Nanobody design against the exodeoxyribonuclease 7 small subunit from Eubacteriales

Target sequence: MSIDDPTDNLDDNLAELRNLNYEEALKELEQTVNSLESGDISLEASMALFRRGMALTEICAGKLREIERQITELIEKSDGSIDEKPFGEDA

Starting nanobody, numbered sequentially along the chain: QVQLVETGGGLVQPGGSLRLSCTASGFTLSLFDPTWYRQAPGKQRELVAVIRFIDGSTNYTDSVRGRFTISRDNTKNMVYLQMNSLKPEDTAVYYCNVGFLDSWGQGTQVTVSS

Backbone model:
Amino acid sequence: MSIDDPTDNLDDNLAELRNLNYEEALKELEQTVNSLESGDISLEASMALFRRGMALTEICAGKLREIERQITELIEKSDGSIDEKPFGEDA
Amino acid sequence: QVQLVETGGGLVQPGGSLRLSCTASGFTLSLFDPTWYRQAPGKQRELVAVIRFIDGSTNYTDSVRGRFTISRDNTKNMVYLQMNSLKPEDTAVYYCNVGFLDSWGQGTQVTVSS
Repeated sequence: MSIDDPTDNLDDNLAELRNLNYEEALKELEQTVNSLESGDISLEASMALFRRGMALTEICAGKLREIERQITELIEKSDGSIDEKPFGEDA
Repeated sequence: QVQLVETGGGLVQPGGSLRLSCTASGFTLSLFDPTWYRQAPGKQRELVAVIRFIDGSTNYTDSVRGRFTISRDNTKNMVYLQMNSLKPEDTAVYYCNVGFLDSWGQGTQVTVSS
């Protein structure tokens, strides 16, 4: 990536948005959507806000999938008990 | 039309200071996270500083933390970068943007030479 292309800044911006925790990312997404709804925005600026909103949506979804994965791992560990022989055949 | 104009660059000695300004037109900066980037010759453009619209909090790349301060004036639709304790490795063209916009300004050259 050696040329000054407008799309080059997207990777750096995505990295900064990924530094947000879930609550921060969700709040930024909500306010981005509110800004789109308020109007008085040029077409080019609206497209930029929409692209930002799509990125934040993906980030929020990714953070939720990670939480779900962690919960699933905890459930699997708690359910991973080895079958034990029932109370035995009488000694 | 969306436009970004960066000003304030120049030639300074190491240890010196500069204040960069970015004026936006055609859109409202405060709806985004205004960001300063820089690109040194032969290097990729890198994020330098960001100010988040949600709460005004700031973040910086490690190499400038404690030396650079990003700020904004929403009534003027401007963002600033105060650069103190400048070092030769800060030499670059500095750009402002908000991410996700296709339009860029020409940038402003900062040269720190011993």

All structures and binding effects described here are computational predictions, not experimental measurements.

Round 1. The starting nanobody, the first template, receives F53A and D102S. Its Phe53 (CDR2) rests on target Gln31, and its Asp102 (CDR3) forms a salt bridge with target Arg51. The predicted verdict is an equivalent binder, so the template stays. Ala53 only grazes Gln31, and Ser102 gives up the bridge for faint contact with target Pro6 and Glu44. Neither original contact appears essential.

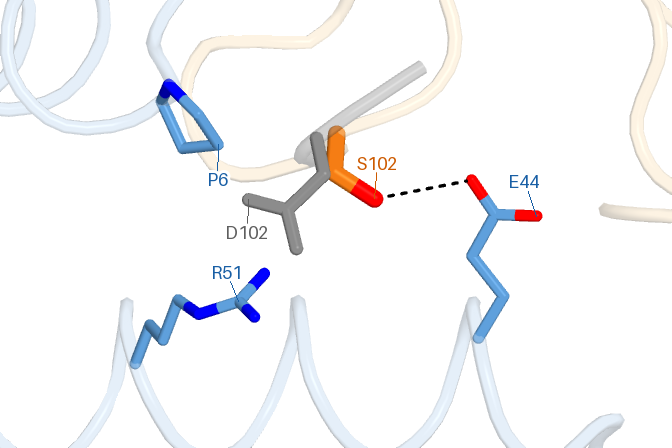
D102S near target Pro6, Glu44 and Arg51, with the old side chain in gray, the new one in orange and target residues in blue. These views use one predicted model apiece and draw its polar contacts as dashes; some don't hold up in repeat predictions, and the text doesn't count them.

Round 2. The mutations are L31P in CDR1 and F100Q in CDR3. Binder Leu31 touches target Ile41, while Phe100 sits among the target's helical residues Leu10, Asn13, Leu17, Ala48, Arg51, Arg52 and Ala55. In the presence of this pair, predicted binding appears unaffected, and neither is kept. Gln100 hydrogen-bonds to Asn13 and retains Ala48 and Arg51, while Pro31 meets target Gln31, Thr32, Ser35 and Leu49. These new contacts may offset the loss of the ring.

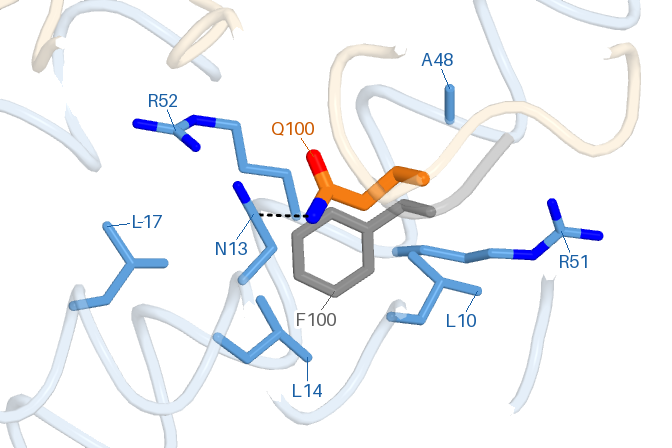
F100Q with target Leu10, Asn13, Leu17, Ala48, Arg51 and Arg52.

Round 3. The binder is modified through F32L and F53M. Phe32 (CDR1) covers target Ala48 and Leu49, and Phe53 lies against target Gln31. Predicted affinity holds steady, and the template is unchanged. Leu32 keeps only Leu49, while Met53 reaches target Arg52 as well as Gln31. Both replacements remain hydrophobic, which probably lets them stand in for the rings.

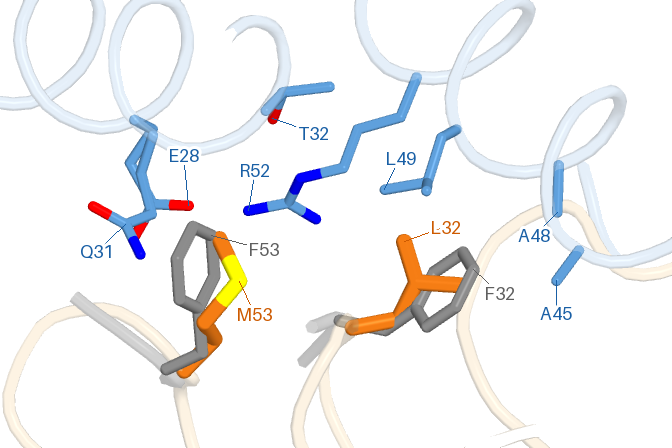
F53M and F32L with target Gln31, Ala48, Leu49 and Arg52.

Round 4. V50G removes a CDR2 side chain that leans on target Glu16. Under this mutation, predicted affinity goes down, and Val50 stays. The variant cannot be placed reliably on the target. Glycine offers no side chain to Glu16 and may also loosen the strand leading into the CDR2 loop.

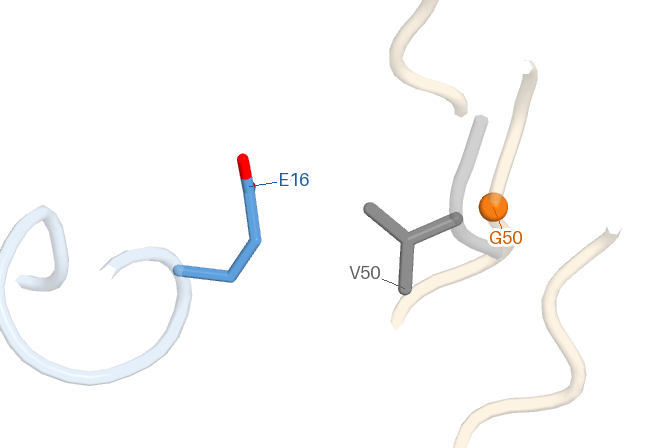
V50G beside target Glu16.

Round 5. I54E is combined with L101K. Binder Ile54 (CDR2) lies along target Lys27 and Glu28, and Leu101 (CDR3) against target Glu44 and Ala48. Relative to the template, the pair seems to disfavor the modelled complex and is dropped. No dependable pose emerges. Each new charge has an opposite charge nearby, but these sites may need nonpolar contact more, and Glu54 could be repelled by Glu28.

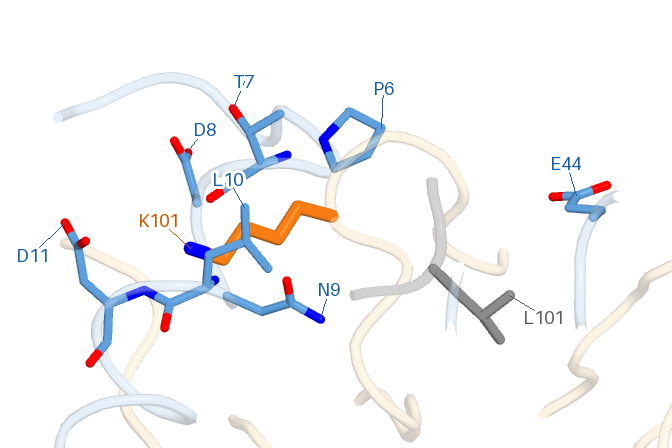
L101K, overlaid on the earlier design's pose, with target Asn9, Leu10 and Glu44.

Round 6. G26A and F32S both alter CDR1, where the Gly26 backbone hydrogen-bonds to Ser42 in a target loop and Phe32 covers target Ala48 and Leu49. The prediction is an impaired binder, which is set aside. Its position on the target is uncertain. Serine would leave a hydrophobic patch uncovered that leucine partly filled in round 3, though alanine could also strain the backbone at position 26.

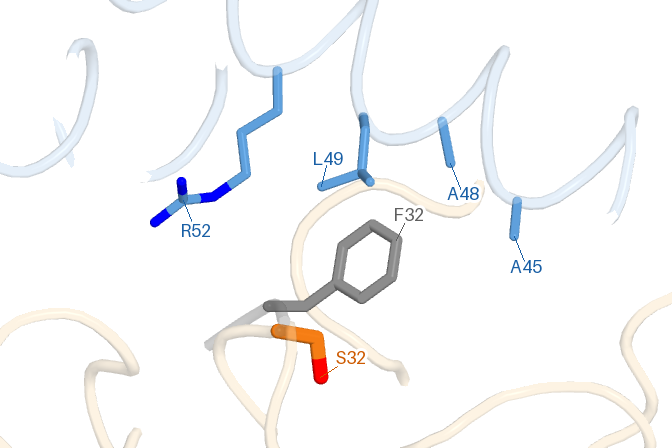
F32S, overlaid on the earlier design's pose, with target Ala45, Ala48 and Leu49.

Round 7. F100N alone replaces the CDR3 ring lodged among target Leu10, Asn13, Leu17, Ala48, Arg51, Arg52 and Ala55. With this mutation, predicted binding appears diminished, so Phe100 remains. No trustworthy pose is found. Asparagine is probably too short and polar for this pocket; the glutamine tolerated in round 2 reaches farther and also had L31P alongside it.

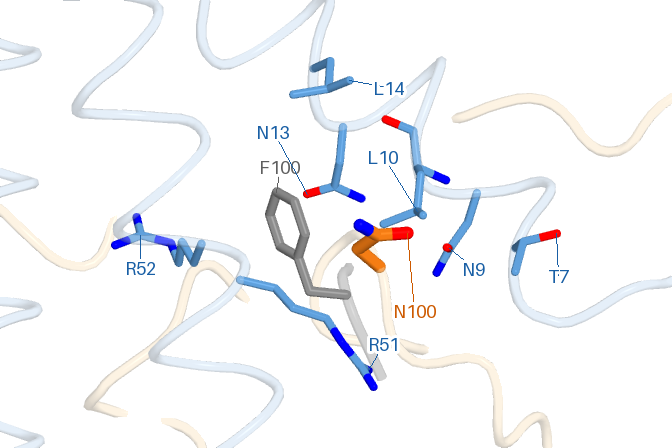
F100N, overlaid on the earlier design's pose, with target Leu10, Asn13, Arg51 and Arg52.

Round 8. CDR3 is changed through F100L and S103R. Phe100 occupies the pocket beside target Leu10 and Arg51, and Ser103 hydrogen-bonds to target Glu44. Predicted affinity falls, and both are discarded. The model does not settle on a binding mode. Leucine may supply neither the ring's breadth nor glutamine's hydrogen bond, or arginine may be too bulky at position 103.

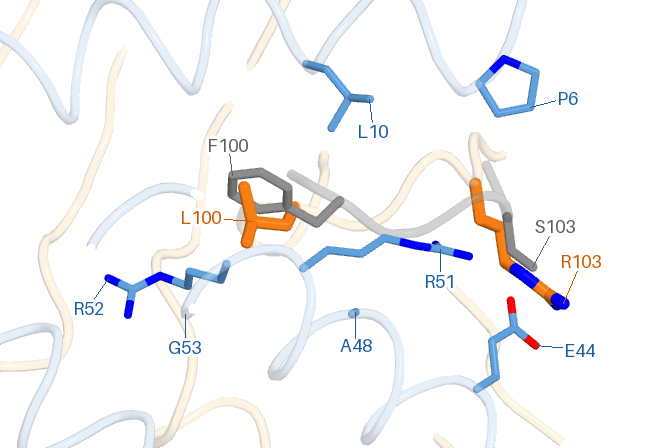
F100L and S103R, overlaid on the earlier design's pose, with target Leu10, Glu44, Ala48 and Arg51.

Round 9. R52Y and G99Y introduce tyrosines into CDR2 and CDR3. Binder Arg52 forms a salt bridge with target Glu16 and touches Leu20, while Gly99 just skims target Asn9 and Asn13. Under these mutations, affinity is expected to go down, and the template stands. The pose is unresolved. Tyr52 cannot form the salt bridge, and a ring at 99 may crowd the neighboring Phe100.

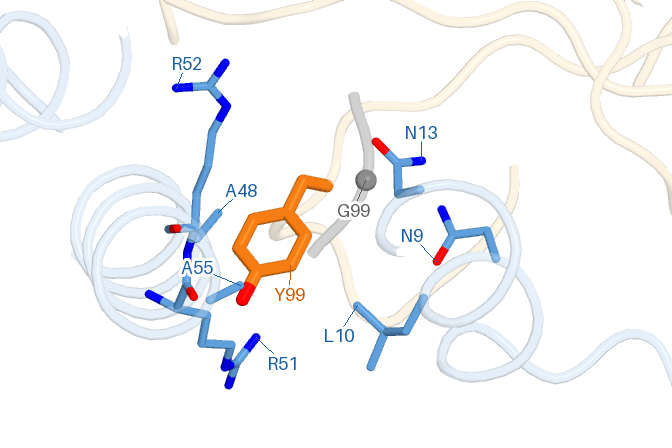
G99Y, overlaid on the earlier design's pose, with target Asn9, Leu10 and Asn13.

Round 10. The mutations are D33L and R52H. Binder Asp33 (CDR1) bridges to target Arg52 but lies near the like-charged target Glu28; binder Arg52 pairs with target Glu16. Compared with the template, the variant seems to disfavor the predicted complex and is not adopted. It has no reliable pose. Losing both salt bridges plausibly outweighs any relief of repulsion, since histidine is shorter than arginine and mostly uncharged.

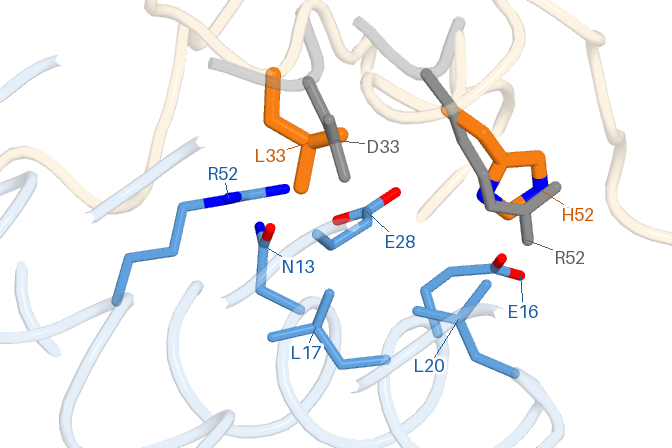
D33L and R52H, overlaid on the earlier design's pose, with target Glu16, Leu20, Glu28 and Arg52.

Round 11. F53S and D102E change the binder residues that contact target Gln31 and Arg51, respectively. The computed verdict is an improved binder, which becomes the template. Ser53 has no lasting target contact, while Glu102 keeps the Arg51 salt bridge and lies against both Arg51 and target Pro6. Binder Leu31 also gains contact with target Ser35, and binder Asn59 with target Glu16. Glutamate's extra reach is a plausible cause, but the two mutations are not tested separately.

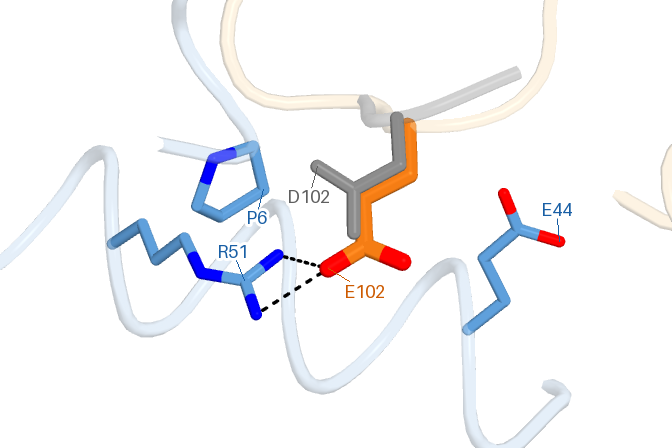
D102E with target Pro6, Glu44 and Arg51.

Round 12. V50G is applied to the new template, where Val50 still rests on target Glu16. In its presence, modelled binding appears diminished, and valine is retained. As in round 4, the pose is uncertain. The same result in both backgrounds suggests that this side chain supports the interface or the local fold.

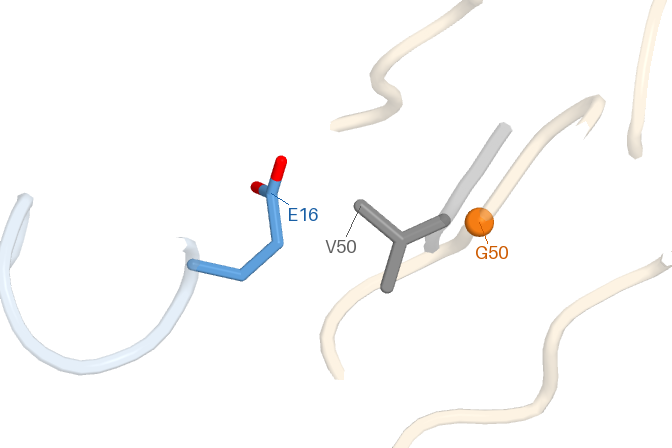
V50G next to target Glu16.

Round 13. The template is modified through S30Q and S103F. Ser30 (CDR1) brushes target Gln31, and Ser103 hydrogen-bonds to target Glu44 through both backbone and side chain. Predicted affinity falls, so neither is carried forward. Gln30 remains marginal, Phe103 makes no stable contact, and binder Asn59 no longer rests against target Glu16. The lost hydrogen bonds to Glu44 are the likeliest explanation.

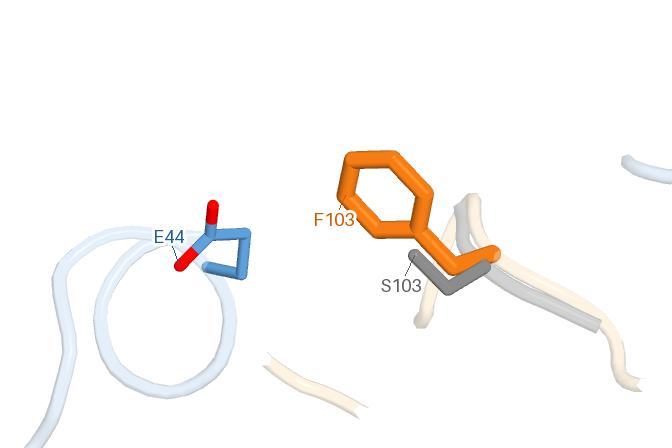
S103F beside target Glu44.

Round 14. P34Q and S53Y replace residues in CDR1 and CDR2 that have no persistent target contact. Under this pair, predicted affinity goes up sharply, and the variant becomes the template. Tyr53 hydrogen-bonds to target Glu28 and lies against it and target Arg52, while Gln34 still has no steady contact. The pose shifts: binder Phe27 and Phe32 reach target Ala45, and the Leu31 backbone bonds to target Arg52. Binder Asp33 loses both that arginine and its unfavorable closeness to Glu28. Tyrosine's hydroxyl, which the original phenylalanine lacked, may explain the gain, but removing the proline could also reshape CDR1.

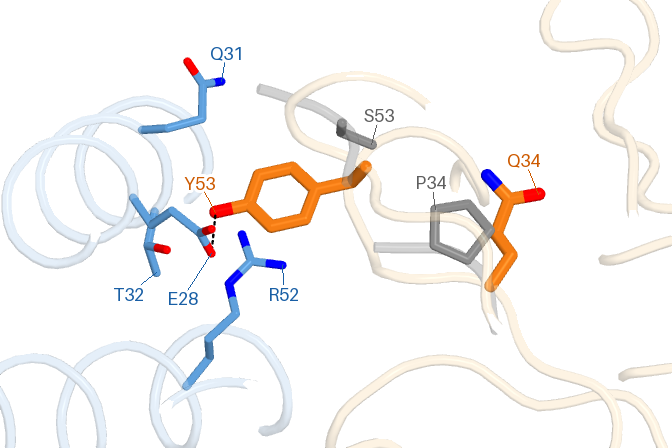
S53Y and P34Q with target Glu28, Gln31, Thr32 and Arg52.

Round 15. E102T alone replaces the CDR3 glutamate that touches target Pro6 and bridges to target Arg51. Relative to the template, it seems to favor the modelled complex, and it is carried forward. Thr102 nestles against target Thr7 and Leu10. Binder framework residues Gln39 and Arg45 gain hydrogen bonds to the target backbone at Ile3 and Asp5, and the binder's Val2 backbone bonds to target Glu44. In this pose, a compact side chain with a methyl group apparently suits the target's N-terminal segment better than a salt bridge to Arg51 does.

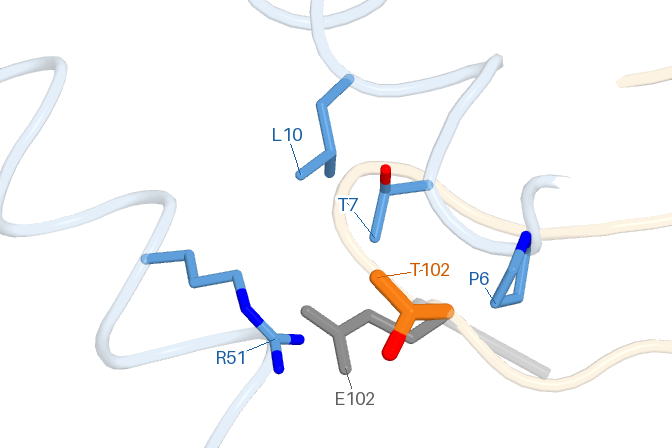
E102T with target Pro6, Thr7, Leu10 and Arg51.

Round 16. F27L accompanies G99K. Binder Phe27 (CDR1) rests on target Ala45, and Gly99 lightly touches target Asn13 and Ala48. The prediction is an equivalent binder, leaving the template as it is. Leu27 keeps Ala45, while Lys99 lies along Asn13 and hydrogen-bonds to the backbone of target Asp12. The framework bonds to target Ile3 and Asp5 disappear, perhaps cancelling that gain.

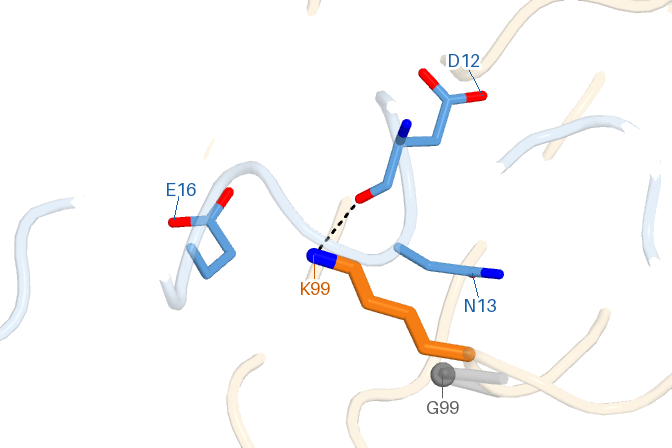
G99K with target Asp12, Asn13 and Glu16.

Round 17. G99K is now paired with F32Y. Gly99 sits at the edge of target Asn13 and Ala48, and Phe32 covers target Ala45, Ala48 and Leu49. With these mutations, predicted binding appears greatly diminished, and both are rejected. No convincing pose is obtained. Because Lys99 was tolerated in round 16, suspicion falls on pushing a hydroxyl into the nonpolar patch, although the combination itself could be responsible.

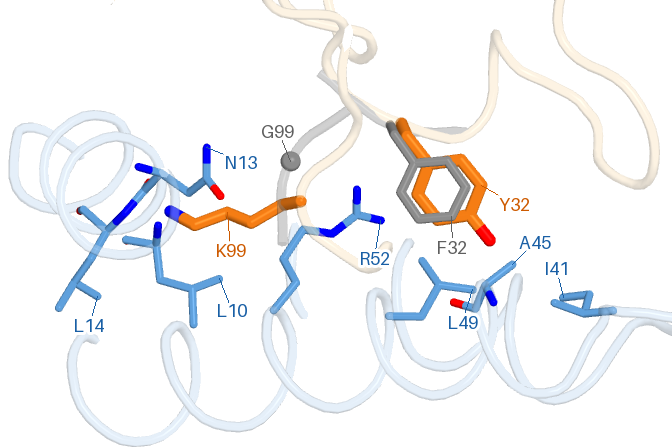
G99K and F32Y, overlaid on the earlier design's pose, with target Asn13, Ala45 and Leu49.

Round 18. The changes come through R52L and S103K. In this template, binder Arg52 lies along target Glu16 and bridges to Glu28, while Ser103 only grazes target Glu44. Predicted affinity falls steeply, and the template is retained. Leu52 scarcely reaches Glu16, and the binder's Leu31 backbone loses its bond to target Arg52. Lys103 does form a salt bridge with Glu44, but this apparently cannot make up for removing the positive charge between Glu16 and Glu28.

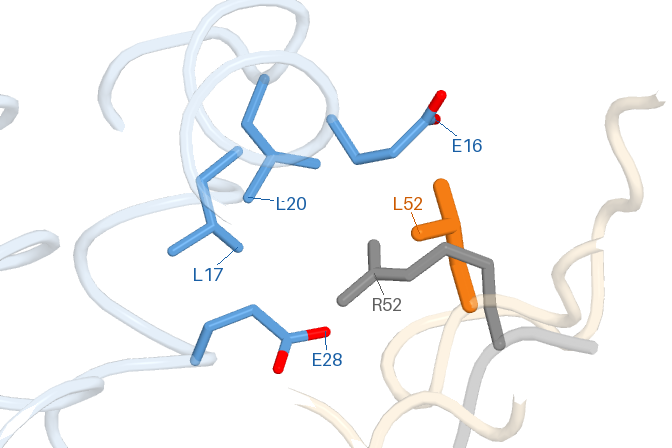
R52L with target Glu16, Leu17, Leu20 and Glu28.

Round 19. Y53V and I54V shorten neighboring CDR2 side chains. Tyr53 engages target Glu28 and Arg52, and Ile54 spans target Lys27 and Glu28. Under this pair, predicted affinity goes down markedly, so neither is kept. Val53 makes only faint contact with target Arg52, and Val54 loses Lys27. Binder Asp33 regains its bridge to that arginine, but the Leu31 backbone bond to it is lost. This fits a role for Tyr53 in holding the shifted pose, though I54V may contribute too.

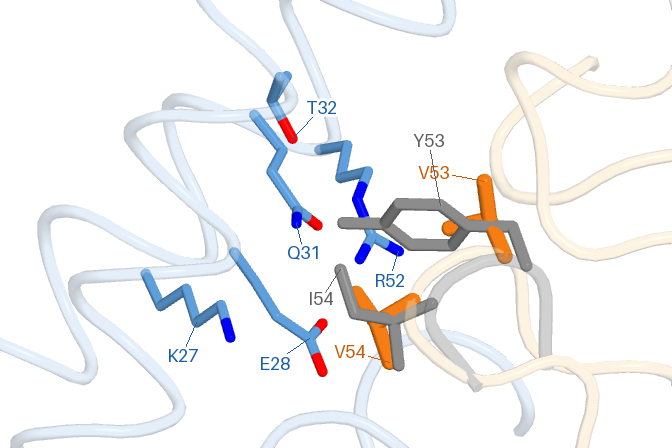
I54V and Y53V with target Lys27, Glu28, Gln31 and Arg52.

The best design overall is the template from round 15, which differs from the start by P34Q, F53Y and D102T. It is predicted to bind far better than the starting nanobody, with a confidently modelled interface.

Final sequence: QVQLVETGGGLVQPGGSLRLSCTASGFTLSLFDQTWYRQAPGKQRELVAVIRYIDGSTNYTDSVRGRFTISRDNTKNMVYLQMNSLKPEDTAVYYCNVGFLTSWGQGTQVTVSS

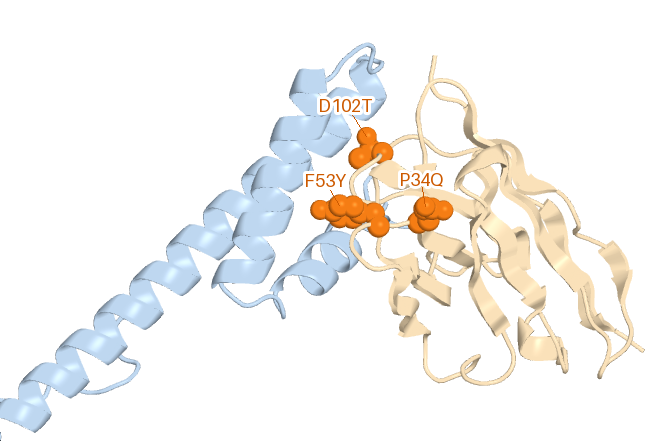
The whole final complex, with the target in pale blue, the binder in pale orange and side chains that differ from the start as orange spheres.

On this target, the predictions favor a hydrophobic center with well-placed polar groups around it. Binder Phe100 fills the pocket around target Leu10, Leu17, Ala48 and Arg51, with Leu101 beside it, and Phe32 covers target Ala45, Ala48 and Leu49. Glutamine at 100 and leucine at 32 are tolerated in paired mutations, without a gain. In CDR2, the favored side chains are Arg52 for target Glu16 and Glu28, Tyr53 for a hydrogen bond to Glu28 and contact with target Arg52, and a nonpolar Ile54 along target Lys27 and Glu28. A compact Thr102 suits target Thr7 and Leu10, while framework residues Tyr37, Gln39, Arg45 and Trp104 hold the target's N-terminal stretch. Binder Gln34 accompanies the largest gain, but its own role is unresolved.

The predictions most directly disfavor glycine at binder position 50 and asparagine at 100. Paired mutations also argue, less certainly, against hydroxyl-bearing side chains at 32, replacing the binder's Arg52, shrinking Tyr53 and Ile54, adding charges at 54 and 101, and placing large residues at 103.